# A nanobody against a methylated-DNA–protein-cysteine methyltransferase

The target is methylated-DNA–protein-cysteine methyltransferase from Candidatus Dojkabacteria.

Target sequence, possibly one domain of the protein: MSTASDAVFRSLRLVPKGRVVTYGQLASASGIKSARAVGRILHNNPNIETNPCHRVVFADGSLSESFAFGGFEAQYELLRSEGVFFSKNKVDLKISGYHFREVDGSPLS

Starting nanobody, numbered sequentially along the chain: QVQLVESGGALVQPGGSLRLSCAASGFTVGGNYMRWYRQAPGKEREWVAGMVAGSTRKSYEDSVKGRFTISRDDARNTVYLQMNSLKPEDTAVYYCNVKIGQKYWGQGTQVTVSS

In silico complex, binder last:
């Protein structure tokens, strides 16, 4: 069990259906300095039903070819099914992006 | 040898139900992203539903959401599509699909919804 892994999955569970966050946003919300470390943690996700790792995208809205649960197409179809909006095969973060909140309700970034 | 064999297609009345099966060999359905597609006469083949490797999380095309359910039986190495509240627009040949390097398709099973 990893404290970093627990923090990442706890923050990930806040991301609602139909919304996405970036690796950088998830890192920031979880107290992790490295988006790369977040990616490694998500790749070892034991349960996508509990931990919706498909809702994590790159900063430009692009999806992962190495998405652990079926590659790009699986991530794309899951997000489309949840109502996430795409422009040219990238998530439109202005429409479908999610912003974590501070404990006082203010945006994290 | 990757093989997919669909079955269960039939003629049904609007509002009816039907369950399709996709028997797989040469790989495990539980370890792969399994998908259903359909192709209506004169139209392009379209994605219908998918089921994530190693989980029960599922995805659906908007027009079938709430009416169709994809499922998997790992012991029988078979994927199912339960189709409820069928409409004439659901008339198509239904195909099971997997990507293992390349995409593999079955021969399809005909579903006809007609009053």
């Amino acid at each position: 069990m990893s404290t970093a892994s627990d923090a990442v999955f706890r923050s990930l569970r806040l991301v609602p259906k139909g919304r996405v966050v970036t690796y950088g946003q998830l890192a920031s919300a979880s107290g992790i300095k490295s988006a790369r470390a977040v990616g490694r943690i998500l790749h070892n996700n034991p349960n996508i039903e509990t931990n919706p790792c498909h809702r994590v995208v790159f900063a430009d809205g692009s999806l992962s070819e190495s998405f652990a649960f079926g590659g790009f197409e699986a991530q794309y179809e899951l997000l489309r099914s949840e109502g996430v909006f795409f422009s040219k095969n990238k998530v439109d973060l202005k429409i479908s992006g999610y912003h974590f909140r501070e404990v006082d309700g203010s945006p994290l970034s | 040898q990757v093989q997919l064999v669909e079955s269960g297609g039939a003629l049904v009345q609007p509002g009816g139900s039907l369950r399709l099966s996709c028997a797989a060999s040469g790989f495990t359905v539980g370890g792969n992203y399994m998908r259903w597609y359909r192709q209506a006469p004169g139209k392009e083949r379209e994605w219908v539903a998918g089921m994530v490797a190693g989980s029960t999380r599922k995805s659906y095309e908007d027009s079938v959401k709430g009416r169709f359910t994809i499922s998997r039986d790992d012991a029988r190495n078979t994927v199912y599509l339960q189709m409820n509240s069928l409409k004439p627009e659901d008339t198509a040949v239904y195909y099971c699909n997997v990507k293992i390097g390349q995409k593999y398709w079955g021969q399809g099973t005909q579903v006809t919804v007609s009053s």

All structures and effects on binding described here are a model's plausible estimates, and none has been measured.

## Charged and aromatic side chains of the paratope

The first mutant is Y33H+K99D. In the starting design, Tyr33 of CDR1 lies against the target's Ala74 and Glu77 and hydrogen-bonds to the latter, while Lys99 of CDR3 grazes the target's Glu73. The mutant comes out far behind in the prediction, with no reliable binding mode. Histidine may be too short to replace tyrosine, and aspartate may repel Glu73, but the two effects cannot be separated.

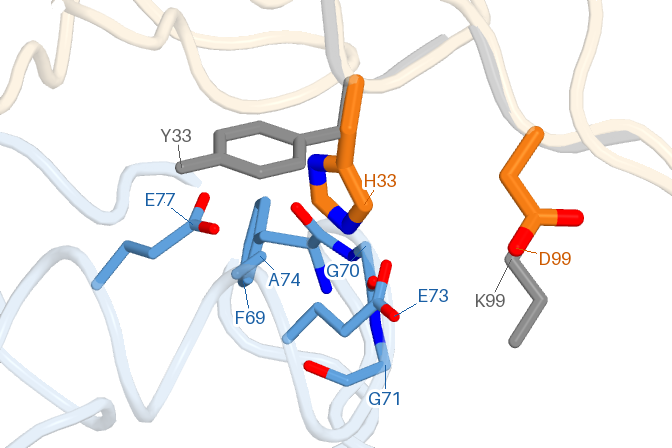
Y33H+K99D laid onto the earlier pose near the target's Glu73, Ala74 and Glu77, with old side chains gray, new ones orange and target residues blue. In every panel, a dashed line is a polar contact in that particular model; the description keeps to bonds found in a majority of the models.

R35K+R57L alters two binder arginines. Arg35 in CDR1 forms salt bridges with the target's Glu73 and Glu77. Arg57 in CDR2 touches the target's Ile48, Glu49, His54 and Leu78, hydrogen-bonds to the backbone of the first two, and pairs with Glu82, although it also lies near the target's like-charged Arg55. This pair comes out ahead in the prediction and becomes the working design. Lys35 keeps the salt bridges, while Leu57 rests against Ile48 and Leu78 and retains a backbone hydrogen bond to Glu49. A nonpolar side chain may suit this hydrophobic patch and relieve the repulsion, though neither swap is tested alone.

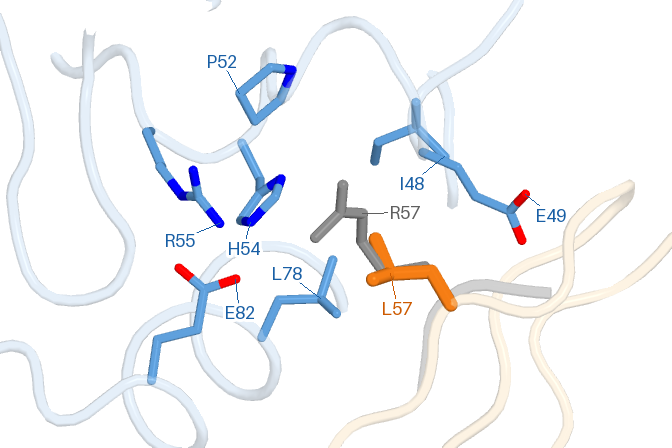
R57L among the target's Ile48, Glu49, His54, Arg55, Leu78 and Glu82.

K35I replaces the binder lysine that bridges the target's Glu73 and Glu77. The prediction puts it far behind the working design, and the complex can no longer be modelled with confidence. Isoleucine offers the carboxylates neither charge nor a hydrogen bond, which probably explains the loss.

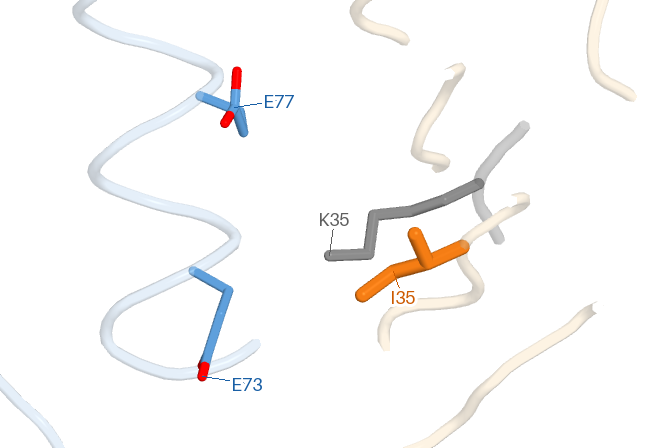
K35I beside the target's Glu73 and Glu77.

Y33S removes the binder ring that covers the target's Ala74 and hydrogen-bonds to Glu77. It too falls far behind in the prediction, without a dependable pose. Serine keeps a hydroxyl, but presumably cannot reach the glutamate or fill the space left by the ring.

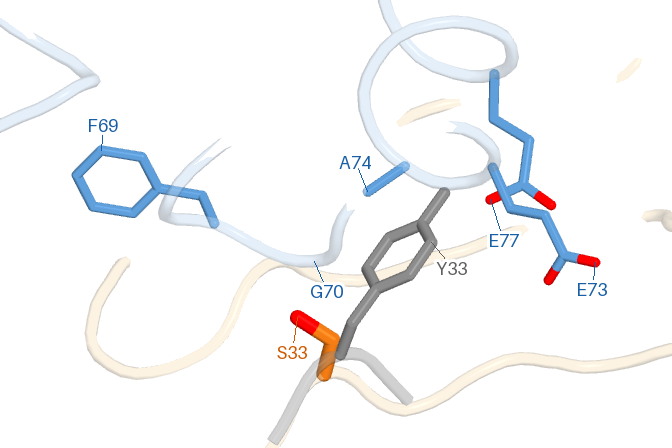
Y33S near the target's Phe69, Ala74 and Glu77.

## CDR2 and the flanking loops

S55I+T56I changes the CDR2 residues facing the target's Glu49. Ser55 leans against it, and Thr56 hydrogen-bonds to it through both backbone and side chain. In the prediction the mutant lands far behind, with no trustworthy placement. Two bulky, nonpolar side chains may be poor neighbours for a carboxylate, or may distort the loop.

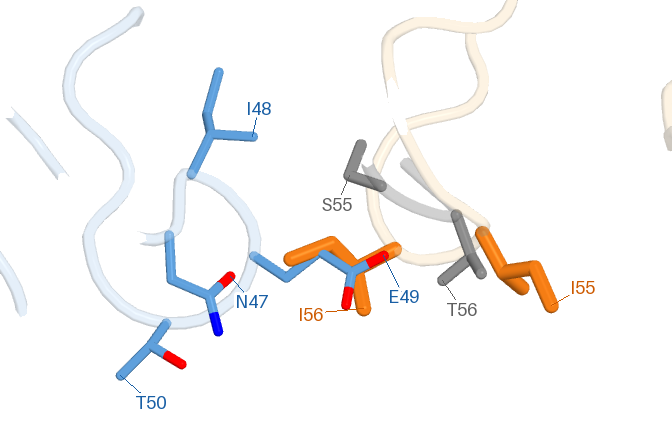
S55I+T56I laid onto the earlier pose beside the target's Ile48 and Glu49.

In L57F+K58N, the swaps fall on the binder's Leu57, seated against the target's Ile48 and Leu78, and on Lys58, which only brushes Leu78 and Ser81. The pair trails the working design by a wide margin in the prediction, and its pose is uncertain. A rigid phenyl ring may not fit where leucine does, but the asparagine could also be responsible.

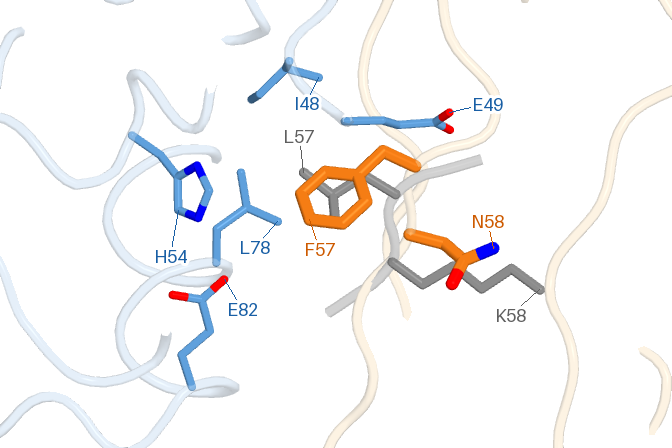
L57F+K58N near the target's Ile48, His54 and Leu78.

T56S+K103R makes two conservative swaps. The binder's Thr56 hydrogen-bonds to the target's Glu49, and Lys103 in CDR3 forms a salt bridge with the target's Glu73. The mutant moves ahead in the prediction, and both swaps enter the working design. Arg103 keeps the salt bridge and Ser56 the backbone bond, while the side-chain bond at 56 and Leu57's backbone bond to Glu49 disappear. These contacts do not explain the gain. Arginine's broader charged group may engage Glu73 better, but its contribution is not isolated.

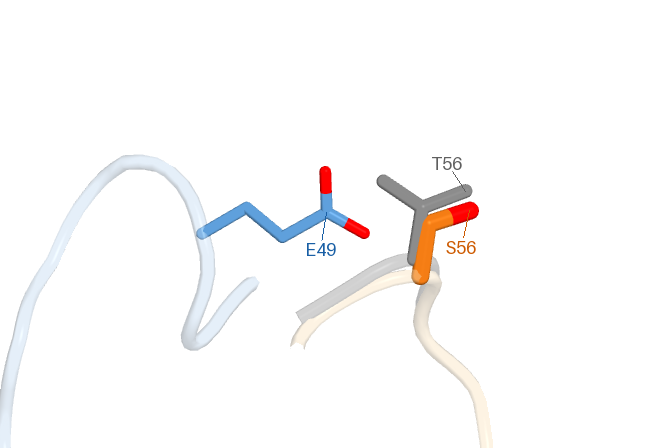
T56S beside the target's Glu49.

Y33K puts a positive charge in place of the binder tyrosine that contacts the target's Ala74 and Glu77. This mutant comes out far behind in the prediction, and no convincing complex emerges. Taken with the serine result, this suggests that the site needs tyrosine's shape and reach, for which a complementary charge is no substitute.

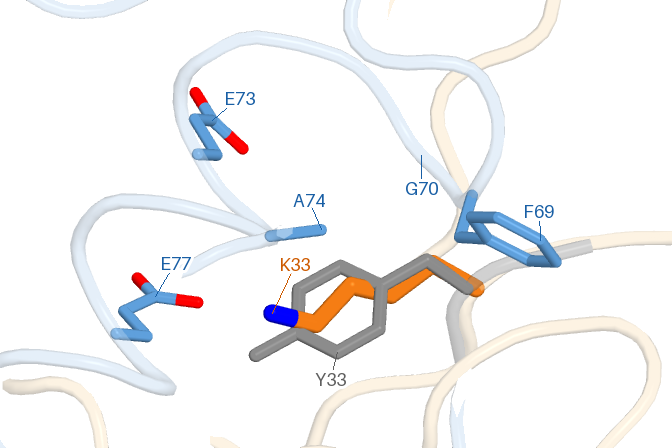
Y33K laid onto the earlier pose near the target's Glu73, Ala74 and Glu77.

V52Y+L57F enlarges two hydrophobic CDR2 residues. Both touch the target's Ile48 and Leu78, and Val52 also meets Phe69. The prediction leaves the pair far behind, with no assured binding mode. Crowding is a likely cause, since two rings must share a patch that accommodates smaller aliphatic groups. Phe57 has now appeared twice with this outcome, though never alone.

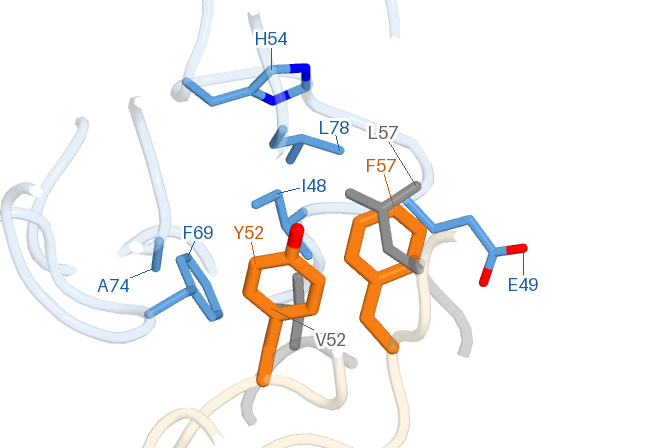
V52Y+L57F among the target's Ile48, Phe69 and Leu78.

K58Y+S59H alters the end of CDR2, where Lys58 skims the target's Leu78 and Ser81, and Ser59 sits against Glu77 and Leu78. The mutant ends up well behind in the prediction, a large setback. Tyr58 finds no lasting partner, and His59 touches Glu77 but not Leu78. The binder gains contacts with Glu73 and Glu49, yet Tyr33 and Lys35 both lose their hold on Glu77. The added bulk may shift the binder away from this central glutamate.

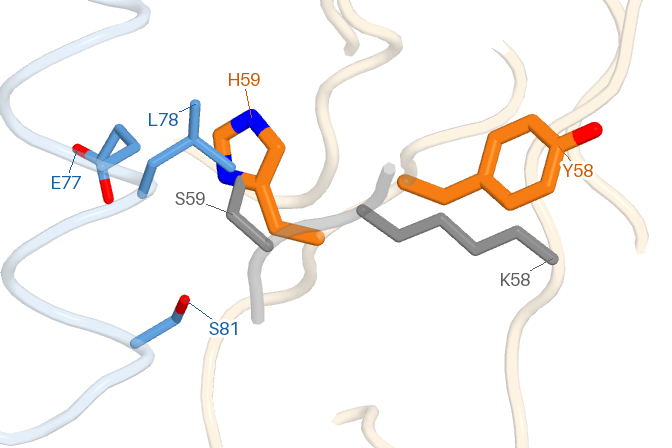
K58Y+S59H near the target's Glu77, Leu78 and Ser81.

## Around the target's Glu73

K99H changes a CDR3 lysine that has no steady target contact in the working design. It comes out behind in the prediction. His99 makes only a glancing contact with the target's Glu73, which does not account for the drop. Lysine may provide longer-range attraction to the acidic surface.

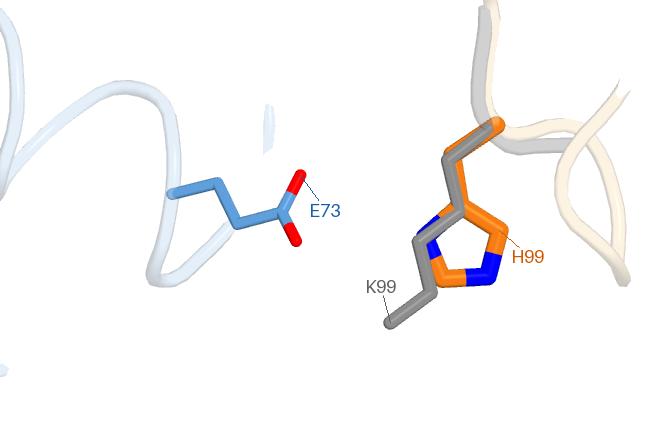
K99H near the target's Glu73.

R103L replaces the binder arginine paired with the target's Glu73. The prediction again places the mutant behind the working design. Leu103 makes no persistent contact, and the binder's Val52 loses touch with the target's Ile48. The missing salt bridge is the probable cause, although its removal costs less than the isoleucine swap at position 35.

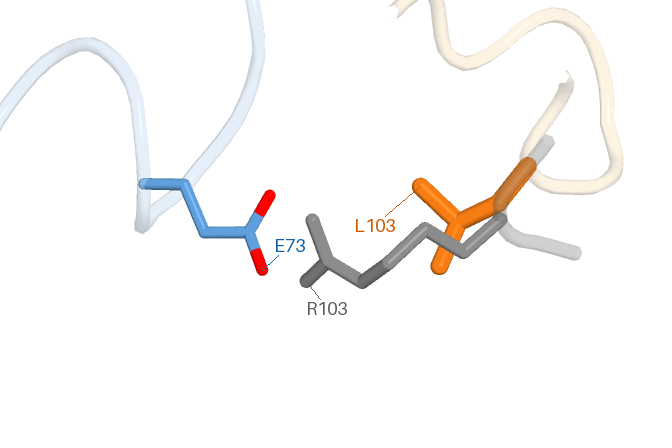
R103L beside the target's Glu73.

K35H returns to the binder lysine between the target's Glu73 and Glu77. Histidine falls far behind in the prediction and yields no credible pose. It is shorter than lysine and mostly uncharged at neutral pH, so polarity alone appears insufficient here.

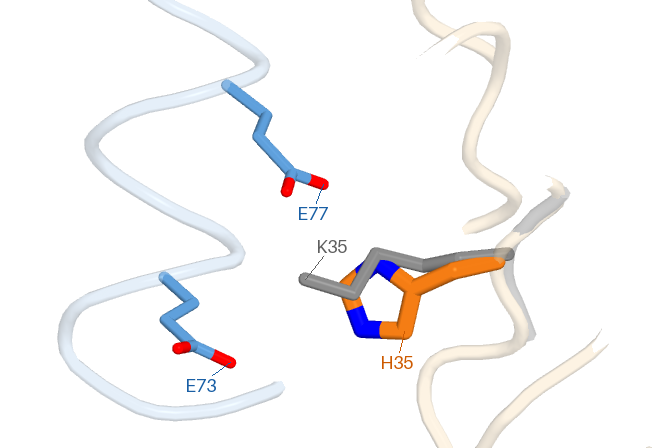
K35H beside the target's Glu73 and Glu77.

K35R+S56N restores arginine at that same bridging position and replaces the binder's Ser56, whose backbone hydrogen-bonds to the target's Glu49. The mutant comes out about level in the prediction, and the working design is unchanged. Arg35 keeps the salt bridges and also lies against Glu73, while Asn56 preserves the backbone bond. Unless the swaps offset each other, either long cation serves at 35, and position 56 tolerates different small polar residues.

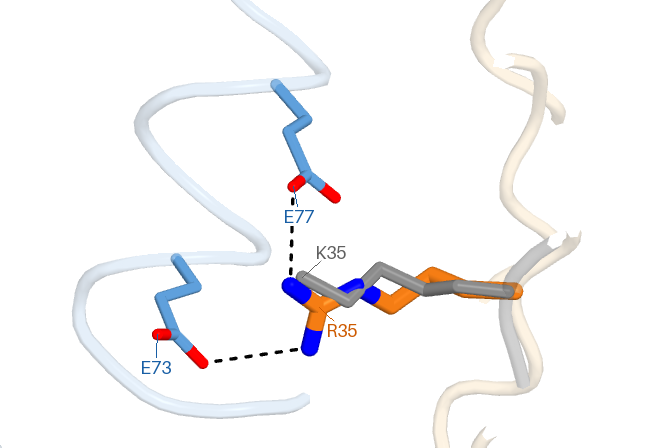
K35R beside the target's Glu73 and Glu77.

## Small residues in CDR2 and CDR1

A53P replaces a CDR2 alanine that only just reaches the target's Phe69. Proline comes out ahead in the prediction and joins the working design. Its ring nestles against the target's Phe69 and Gly70, while the binder's Tyr33 gains contact with Glu73 and Leu57 with Glu49. Proline probably fills a small gap and may also stiffen the loop in a suitable shape.

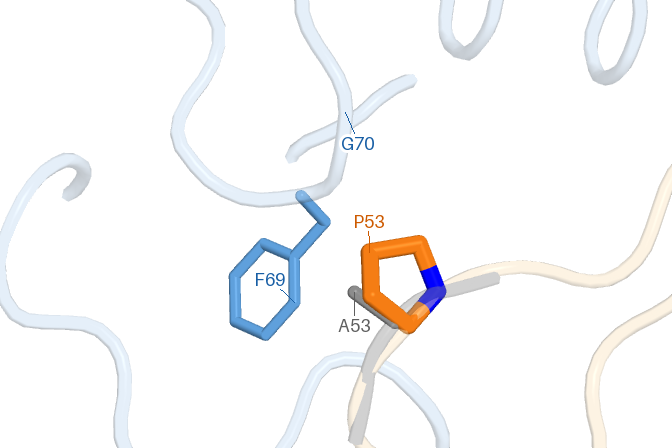
A53P against the target's Phe69 and Gly70.

G54L adds a side chain at the next binder position, where glycine has no consistent target contact. The prediction has it roughly even with the working design, and the swap is not kept. Leu54 does reach the target's Phe69, but any benefit may be offset by losing glycine's backbone freedom.

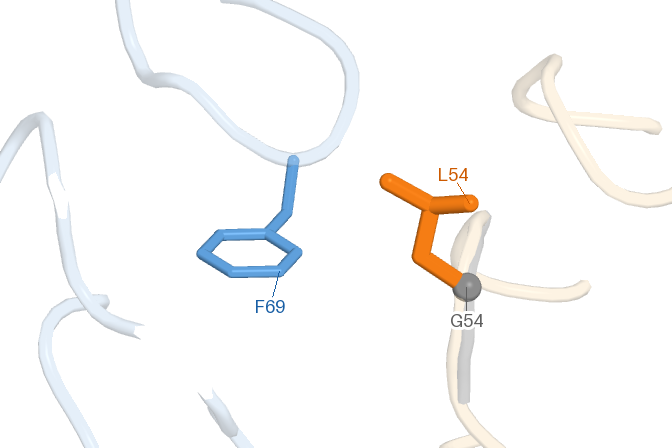
G54L near the target's Phe69.

G30R replaces a CDR1 glycine that also lacks a steady partner on the target. It comes out neither ahead nor behind to any clear degree in the prediction, and is not carried forward. Arg30 likewise makes no stable contact, so its charge is probably too remote to help.

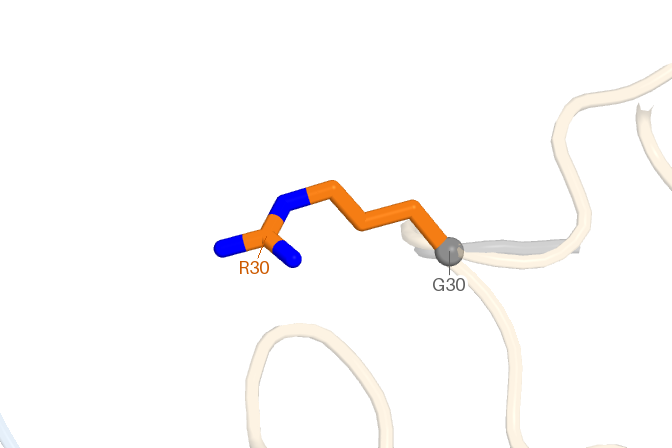
G30R, with no target residue close enough to be drawn.

## What the target asks of a binder

The best design carries R35K+A53P+T56S+L57 in place of the original residues, the leucine coming from R57L, together with K103R. It comes out far ahead of the starting nanobody in the prediction, with a confidently modelled interface.

Final sequence: QVQLVESGGALVQPGGSLRLSCAASGFTVGGNYMKWYRQAPGKEREWVAGMVPGSSLKSYEDSVKGRFTISRDDARNTVYLQMNSLKPEDTAVYYCNVKIGQRYWGQGTQVTVSS

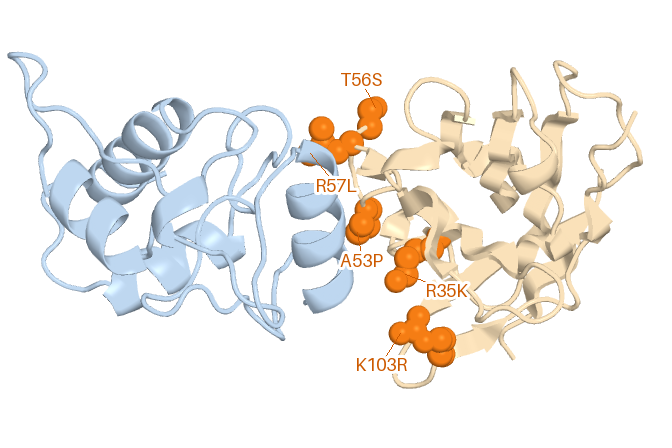
The final complex, with the target pale blue, the binder pale orange and side chains that differ from the start shown as orange spheres.

The predictions favor a binder organized around the target's helical Glu73 and Glu77. Binder position 35 needs a long cation, lysine or arginine, to engage both, and position 33 favors tyrosine, which covers Ala74 and hydrogen-bonds to Glu77. Arg103 adds a salt bridge to Glu73, and Lys99 is preferred to histidine despite lacking a steady contact. The framework also takes part, although no swap tests it: Trp47 hydrogen-bonds to the target's Glu77, and Tyr60 and Lys65 to its Ser81.

In CDR2, the predictions favor compact side chains. The binder's Val52 and Leu57 cover the target's Leu78 and Ile48, and Pro53 fits against Phe69 and Gly70. Small polar residues at 55 and 56 face the target's Glu49, and Ser59 sits beside its Glu77 and Leu78.

The changes to avoid are losing the tyrosine at 33, removing positive charge at 35, 99 or 103, and, on the evidence of paired swaps, placing isoleucines at 55 and 56 or aromatic rings at 52 and 57 to 59. Larger side chains at 30 and 54 bring no predicted advantage.